# Nanobody variants against a bacterial carrier domain-containing protein

An aspartate set among leucine, isoleucine and methionine side chains marks this largely helical site on a bacterial carrier domain-containing protein. All structures and binding effects described here are computed predictions, not experimental findings.

Target sequence: MFQPLDSPQPKQLPRTVEEVVDILFSDLLLRDRVIMATLSEEELDSSVYLALAKSIRKEFGLYNGNDHLIESCRSYLGREYDSFEDPAMVIIKELWRKIRANHHLRLVKA

Starting nanobody sequence: QLQLVESGGGLVQAGGSMRLSCAASGTDYVYLMGWHRQAPGKQRELVARIVLRIPDYDDSVKGRFTISRDNTKNTVYLQMNSLKVEDTAVYYCAAALYGSRSPDENGFDYWGQGTQVTVSS

Predicted starting complex, target first:
């Protein structure tokens, strides 16, 4: 029976966009939710994408062994996302949509 | 008027541990915080960063350093364990706000003054 000897077992990585979004959403500070809910889709791309996509790719194994998550991201393409949309951006936009849906009653446009 | 205030640096023996702290003031809301280091004669390099609550580490420190963020404050910590002489550097806190216009390649727009960490053999 083989046992890994000198590295921790990887934690179970989420396999779907929804699982990743739920993890990220549960960890958000209230202020992050409020501010992100006010961003337009274009502002999301210009102000958040650069840093957040890199962290998502590494933390959840995008392009590094998490084939289920990549396939989940791709299942969104060609519907409400361009066919060539970055998988990491799919996750970010789905998180943003969840934030907006949970805050739509309290959203105040500046 | 965002200010980053580092604390916790100093001298430590190889194999030891040290904890750095960085508090952001002048705003309550940063989405990205992290640490870079610059050893003598070298370029500044990313050590660790945390965006929202997702940590990211340089391979040279993975498993030895832990970045964390206080959920109620704009404060980031770097727990450094199993320190090596090669970890000797000035450590800089860095951050970004939503709406940053001129982020660097890792997303950072604001920098602290740095704190010296010296690891002796």
């Amino acid at each position: 029976m083989f046992q890994p000897l000198d590295s921790p077992q990887p934690k179970q990585l989420p396999r779907t966009v929804e699982e990743v979004v739920d993890i990220l959403f549960s960890d958000l500070l209230l202020r992050d939710r409020v501010i992100m809910a006010t961003l337009s889709e274009e502002e999301l791309d210009s102000s958040v994408y650069l840093a957040l996509a890199k962290s998502i790719r590494k933390e959840f194994g995008l392009y590094n062994g998490n084939d289920h998550l990549i396939e989940s991201c791709r299942s969104y393409l060609g519907r409400e996302y361009d066919s060539f949309e970055d998988p990491a951006m799919v996750i970010i936009k789905e998180l943003w949509r969840k934030i907006r849906a949970n805050h739509h009653l309290r959203l105040v446009k500046a | 008027q965002l200010q980053l205030v580092e604390s916790g640096g100093g001298l430590v023996q190889a194999g030891g541990s040290m904890r750095l702290s960085c508090a952001a003031s002048g705003t309550d809301y940063v989405y990205l915080m992290g640490w870079h280091r610059q050893a003598p004669g070298k370029q500044r390099e990313l050590v660790a960063r945390i965006v929202l609550r997702i940590p990211d580490y340089d391979d040279s420190v993975k498993g030895r350093f832990t970045i964390s963020r206080d959920n109620t404050k704009n404060t980031v910590y770097l727990q450094m364990n199993s320190l090596k002489v090669e970890d000797t550097a000035v450590y800089y806190c860095a951050a970004a706000l939503y709406g940053s216009r001129s982020p660097d390649e890792n997303g950072f727009d604001y920098w602290g003054q740095g704190t010296q960490v010296t690891v002796s053999s």

Residues are numbered sequentially along each chain, without an antibody numbering scheme. The aspartate is target Asp32, and the nanobody approaches the surrounding surface with all three of its CDR loops. Each trial makes a mutation in the binder and is compared with the template, meaning the best design so far.

## CDR1 and CDR3 tyrosines around target Val48

With Y31H present, the binder's hold on the target is predicted to loosen. In the template, Tyr31 of CDR1 hydrogen-bonds to the backbone of target Ser47 and rests against target Val48. The histidine variant cannot be placed reliably, and its shorter side chain may be unable to reach both partners.

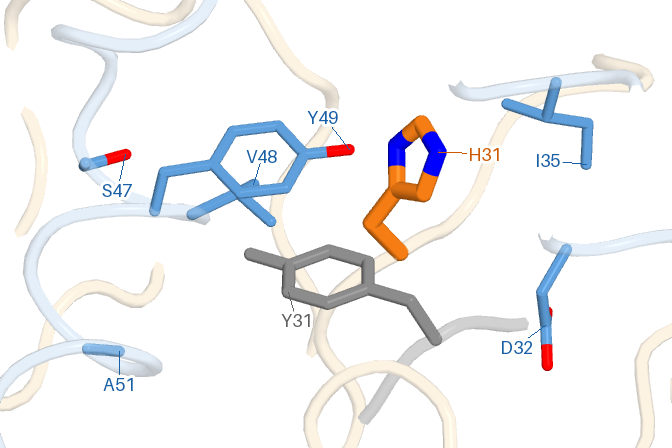
Y31H is shown with the old side chain in gray, the new one in orange and target residues, including Ser47 and Val48, in blue. Here and below, any dashes link polar atoms that lie close in one sampled model; the text goes by what most predictions agree on, which may be fewer bonds.

For Y98R, the computed verdict is a large loss. Tyr98 of CDR3 hydrogen-bonds to target Asp32 while lying against target Ile35, Met36, Leu39 and Val48. Arginine could in principle pair with the aspartate, but no dependable complex emerges, probably because a charged group suits these hydrophobic surroundings poorly.

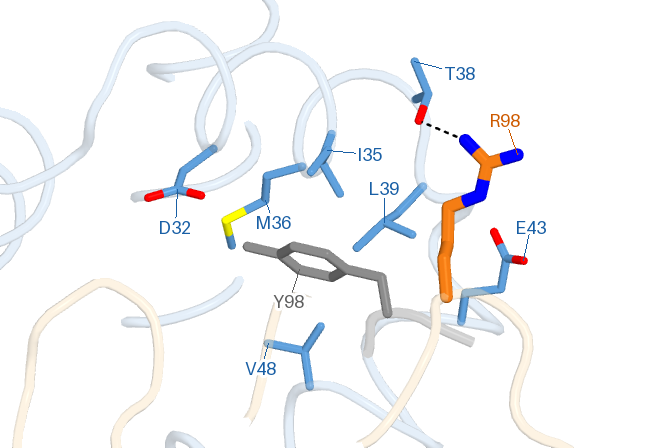
Y98R is shown among target Asp32, Ile35, Met36, Leu39 and Val48.

## CDR2 and CDR3 along target Ser47 to Lys58

The next trial evaluates V51H, and the result is a much looser predicted binder than the template. Val51 of CDR2 sits against target Ala51 and Leu52, a small nonpolar side chain on a nonpolar surface. The variant has no well-defined binding mode, which suggests that a larger, more polar ring fits badly here.

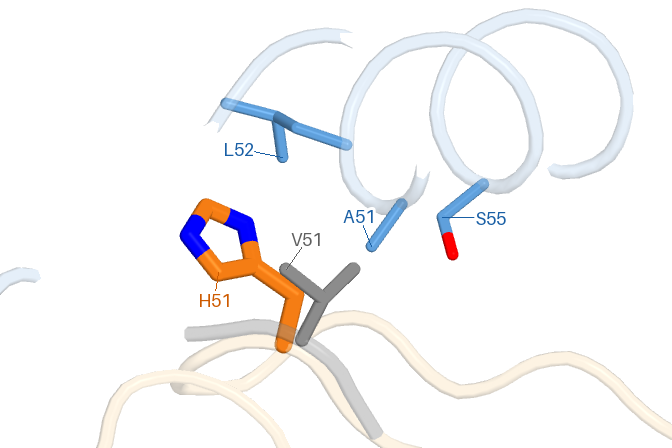
V51H is laid onto the template's pose beside target Ala51, Leu52 and Ser55.

When G99L is present, the modelled hold weakens greatly. Gly99 of CDR3 only grazes target Ser47, so there is little direct contact to lose, yet the leucine variant finds no convincing position. A branched hydrophobic side chain may be a poor match for nearby target Glu43 and Ser47.

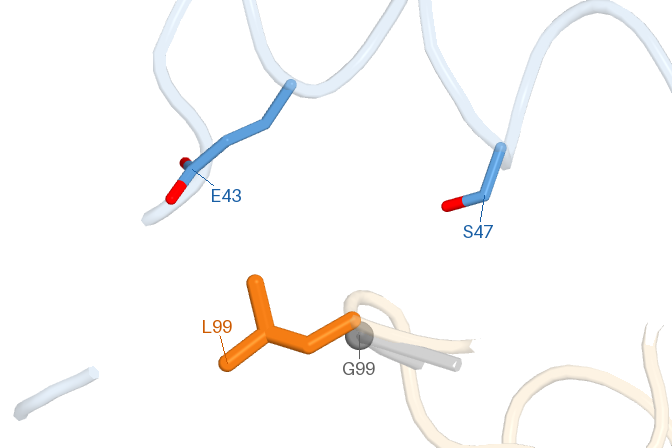
G99L is shown near target Glu43 and Ser47.

The predicted verdict on R49Y is a large loss. Arg49 of CDR2 touches target Ala51 and hydrogen-bonds to its backbone. With tyrosine, the arrangement of the complex is uncertain. A rigid ring presumably cannot deliver a hydrogen-bond donor to the spot that the long, flexible arginine reaches.

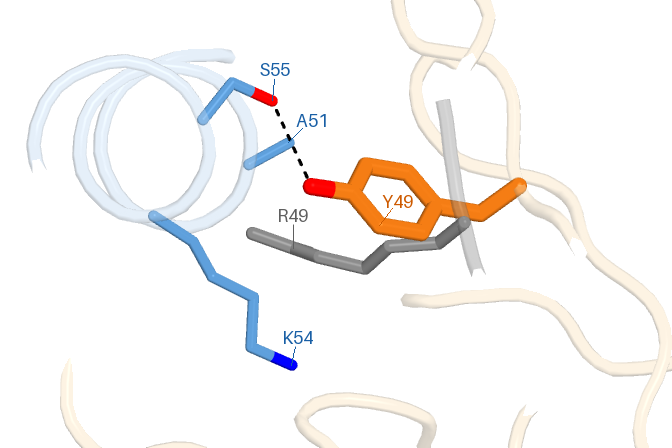
R49Y is shown with target Ala51, Lys54 and Ser55.

Evaluation of D56T gives a binder expected to be looser than the template. Asp56 of CDR2 forms a salt bridge with target Lys58, which neutral threonine cannot reproduce. Loss of the charge pair is the likely cause, although the variant's own contacts cannot be assigned.

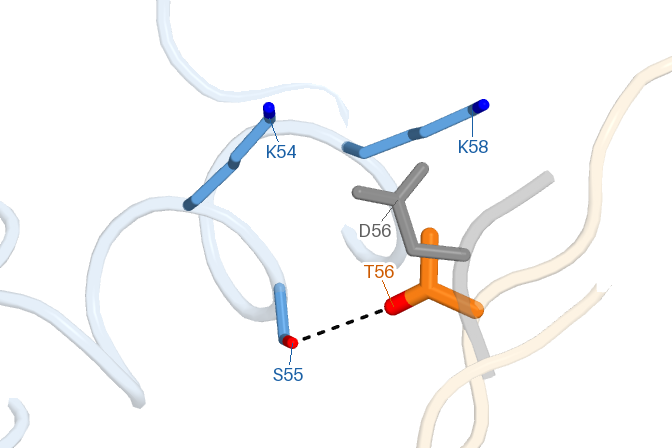
D56T is shown with target Lys54, Ser55 and Lys58.

With G107I in place, the predicted hold loosens sharply. Gly107 of CDR3 has no persistent contact with the target, and the variant gives no trustworthy pose, so contacts do not explain the result. The loop may need the small size or backbone freedom of glycine.

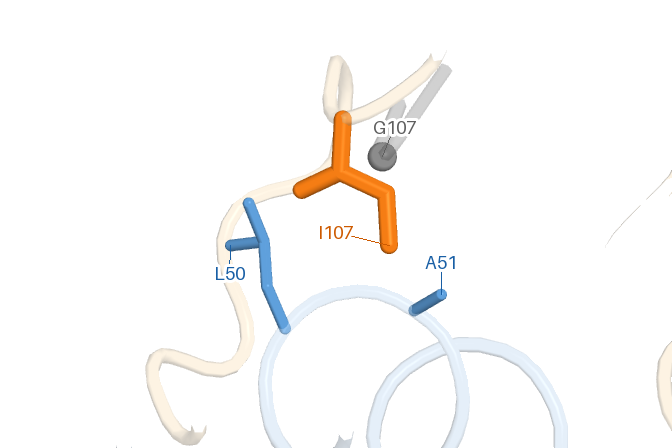
G107I is superimposed on the template's pose near target Leu50 and Ala51.

## CDR3 along target Asp32 to Glu43

For Y98F, the computed verdict is a loss. Phenylalanine keeps the ring of binder Tyr98 but lacks the hydroxyl that can hydrogen-bond to target Asp32. The variant is not placed with confidence, suggesting that hydrophobic contact alone is insufficient here. The starting design remains the template.

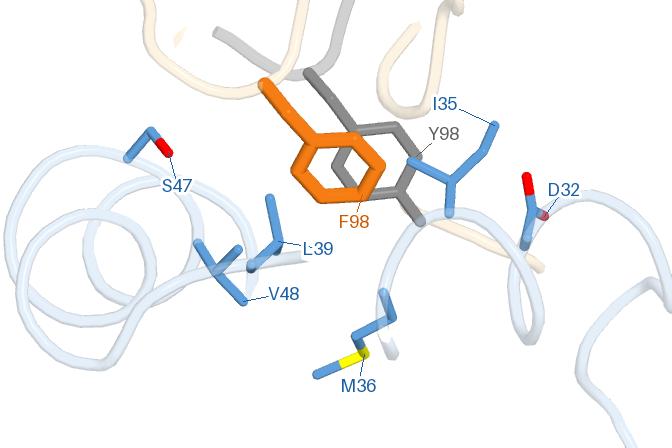
Y98F is shown among target Asp32, Ile35, Met36, Leu39 and Val48.

The mutation evaluated next is G99R, and it yields a tighter predicted binder than the template. Where glycine merely brushed target Ser47, binder Arg99 forms a salt bridge with target Glu43, hydrogen-bonds to the side chain and backbone of target Thr38, and lies along target Leu39 and Glu43. Binder Tyr98 also gains a backbone hydrogen bond to target Ser47. Given the leucine result, the benefit probably comes from arginine's reach and charged tip more than from added bulk. G99R is carried forward.

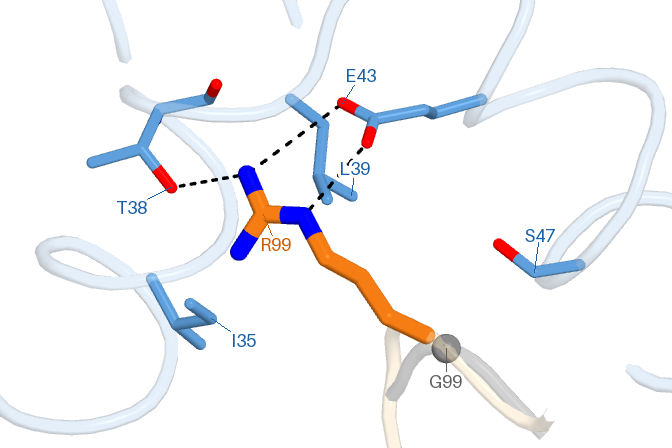
G99R is shown with target Thr38, Leu39, Glu43 and Ser47.

## CDR2 and CDR1 around target Leu28, Asp32 and Ala51

Provided L52F is present, the hold is predicted to tighten. Binder Leu52, in CDR2, contacts target Leu28, Asp32 and the target's own Leu52. Phenylalanine keeps these partners and also reaches target Met36, apparently filling the hydrophobic patch more fully. The gain comes despite lost contacts between binder Tyr31, Val51 and Ile54 and target Val48, Ala51 and Ser55, respectively. The template now carries L52F/G99R.

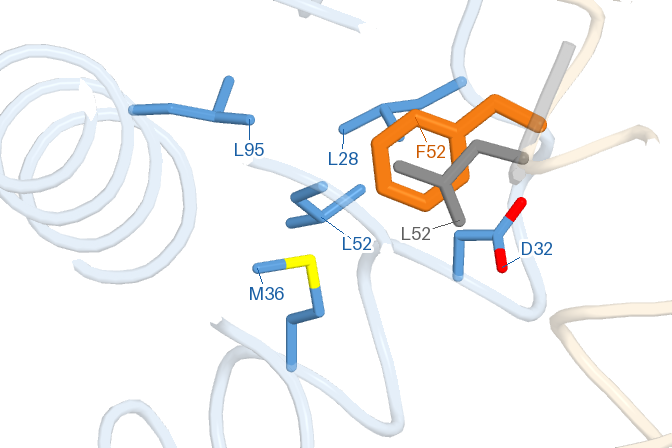
L52F is shown among target Leu28, Asp32, Met36, Leu52 and Leu95.

The modelled verdict on F52R is a large loss. The mutation removes the ring that meets target Leu28, Asp32, Met36 and Leu52, and no clear binding mode remains. Burying a charge among these nonpolar side chains probably costs more than pairing with the aspartate could return.

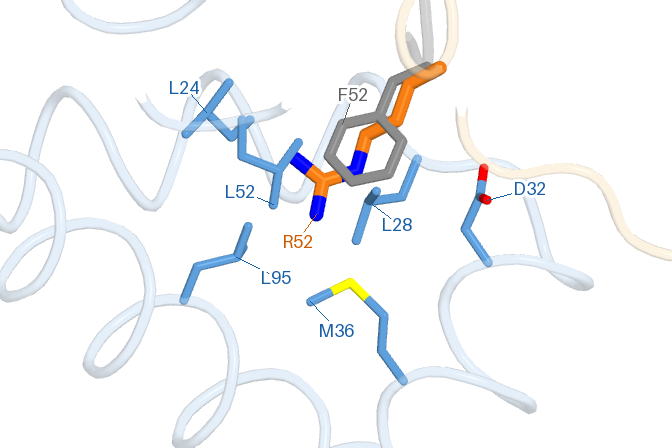
F52R is laid onto the template's pose among target Leu28, Asp32, Met36 and Leu52.

On evaluation, Y31R gives a far looser predicted binder than the template. Binder Tyr31 now leans on target Ala51 and still hydrogen-bonds to the backbone of target Ser47, whereas the arginine variant has no settled position. Together with the histidine result, this suggests a preference for a large, uncharged aromatic side chain.

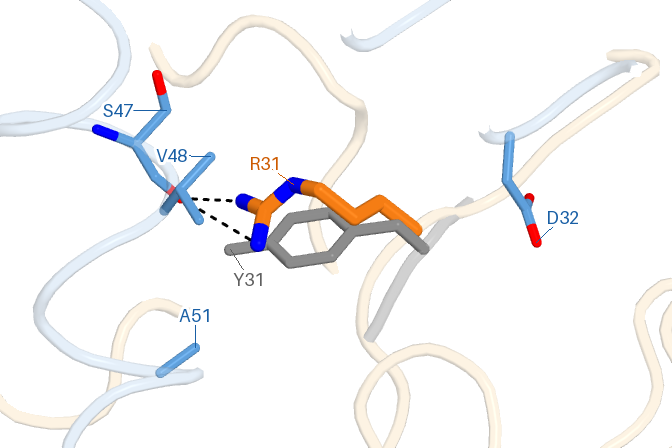
Y31R is shown with target Asp32, Ser47, Val48 and Ala51.

## CDR2 positions 52 to 55 and CDR3 position 98

With P55T present, the computed hold tightens. Neither proline nor threonine at this CDR2 position makes steady contact with the target. Elsewhere, binder Leu32, Ile54 and Pro103 gain contacts with target Ala51, Ser55 and Ser47, respectively. Binder Tyr31 loses its hydrogen bond to target Ser47, and binder Arg49 no longer packs against target Ala51 and Lys54. The effect seems indirect, perhaps because removing proline's backbone constraint lets the loop settle differently. The template becomes L52F/P55T/G99R.

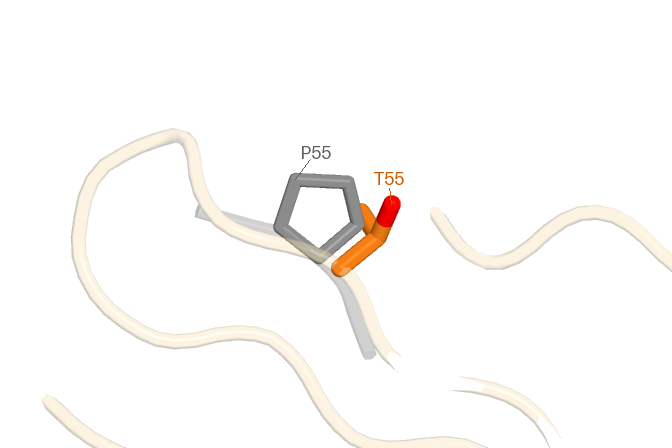
P55T is shown with no target residue close enough to be drawn.

For F52Y, the predicted verdict is a large loss. In this template, binder Phe52 nestles against target Leu28, Asp32 and Leu52. Tyrosine adds only a hydroxyl, yet the variant cannot be positioned reliably. As with arginine, the likely difficulty is fitting a longer side chain with a polar tip into a snug, mostly nonpolar space.

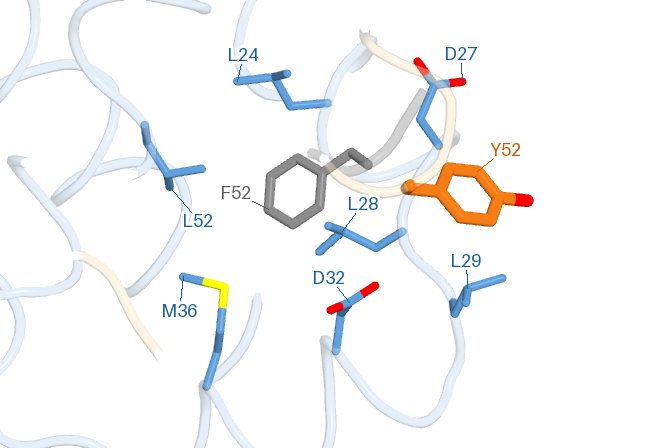
F52Y is superimposed on the template's pose among target Leu24, Leu28, Asp32, Met36 and Leu52.

Y98F is now evaluated in the current template, and the result is a much looser predicted binder. Binder Phe98 still touches target Asp32, Ile35 and Met36 but loses the hydrogen bond to the aspartate. It trades target Leu39 for Leu28, and its backbone hydrogen bond moves from target Ser47 to Tyr49. Binder Tyr29 loses contact with target Leu29 and Asp32, while binder Tyr31 regains target Val48. Both Y98F trials point to a role for the hydroxyl, possibly in holding the ring in register.

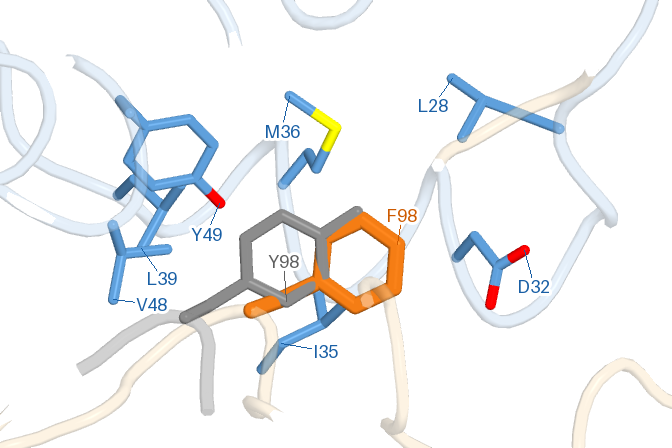
Y98F is shown with target Leu28, Asp32, Ile35, Met36 and Tyr49.

When R53M is present, the hold is expected to loosen. Arg53 of CDR2 forms a salt bridge with target Asp27 in the starting design, but in this template it simply rests against that residue, as does methionine. Binder Tyr29 loses a hydrogen bond to target Asp32, and binder Phe52 and Pro103 lose contact with target Asp32 and Ser47, respectively. In exchange, binder Tyr31 recovers its hydrogen bond to target Ser47, and binder Arg49 its packing against target Ala51. A positive charge near target Asp27 may still help, though these mixed changes leave the cause open.

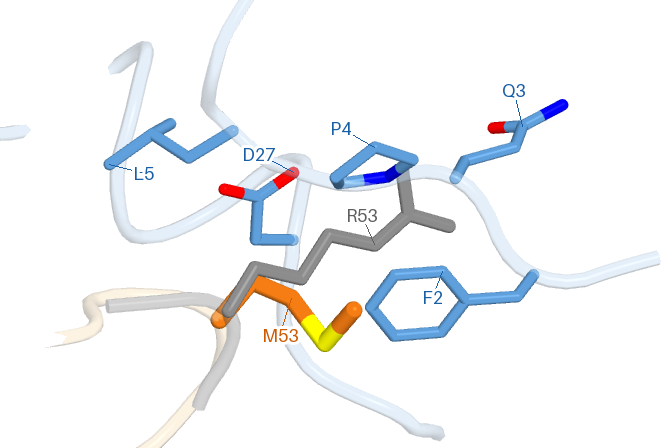
R53M is shown with target Asp27 and the stretch from Phe2 to Leu5.

## The assembled interface

The best design in the series is L52F/P55T/G99R. It ranks far above the starting nanobody in predicted binding, and its interface is modelled with confidence.

Final nanobody sequence: QLQLVESGGGLVQAGGSMRLSCAASGTDYVYLMGWHRQAPGKQRELVARIVFRITDYDDSVKGRFTISRDNTKNTVYLQMNSLKVEDTAVYYCAAALYRSRSPDENGFDYWGQGTQVTVSS

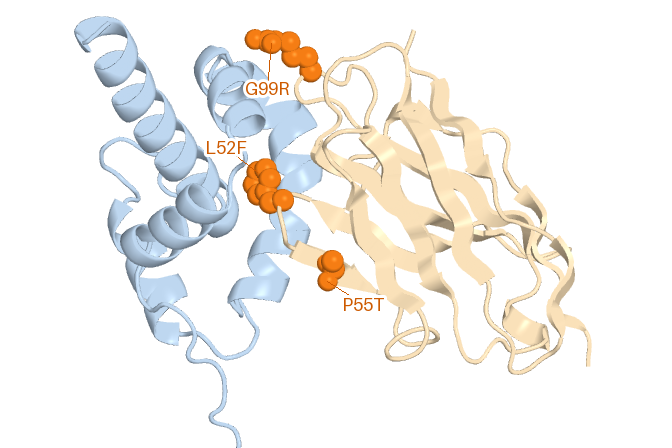
The whole complex is shown with the target in pale blue, the binder in pale orange and the side chains of L52F/P55T/G99R as orange spheres.

The predictions favor two different aromatic side chains in the hydrophobic patch around target Asp32: tyrosine at binder position 98, to hydrogen-bond to the aspartate, and phenylalanine at position 52, with no polar tip. Beside them, the preferred binder residues are tyrosine at 31 and a small nonpolar valine at 51.

Around this core, the predictions favor well-placed charges. Binder Arg99 meets target Thr38 and Glu43, binder Asp56 pairs with target Lys58, binder Arg53 lies beside target Asp27, and binder Arg49 hydrogen-bonds to target Ala51 and Ser55. Away from direct contact, threonine at binder position 55 and glycine at 107 are preferred, possibly for loop shape.

The binder changes to avoid, according to the predictions, are arginine at 31, 52 or 98, histidine at 31 or 51, and branched hydrophobic side chains at 99 or 107. The same goes for removing the charge at 49, 53 or 56, adding a hydroxyl at 52 and taking one away at 98.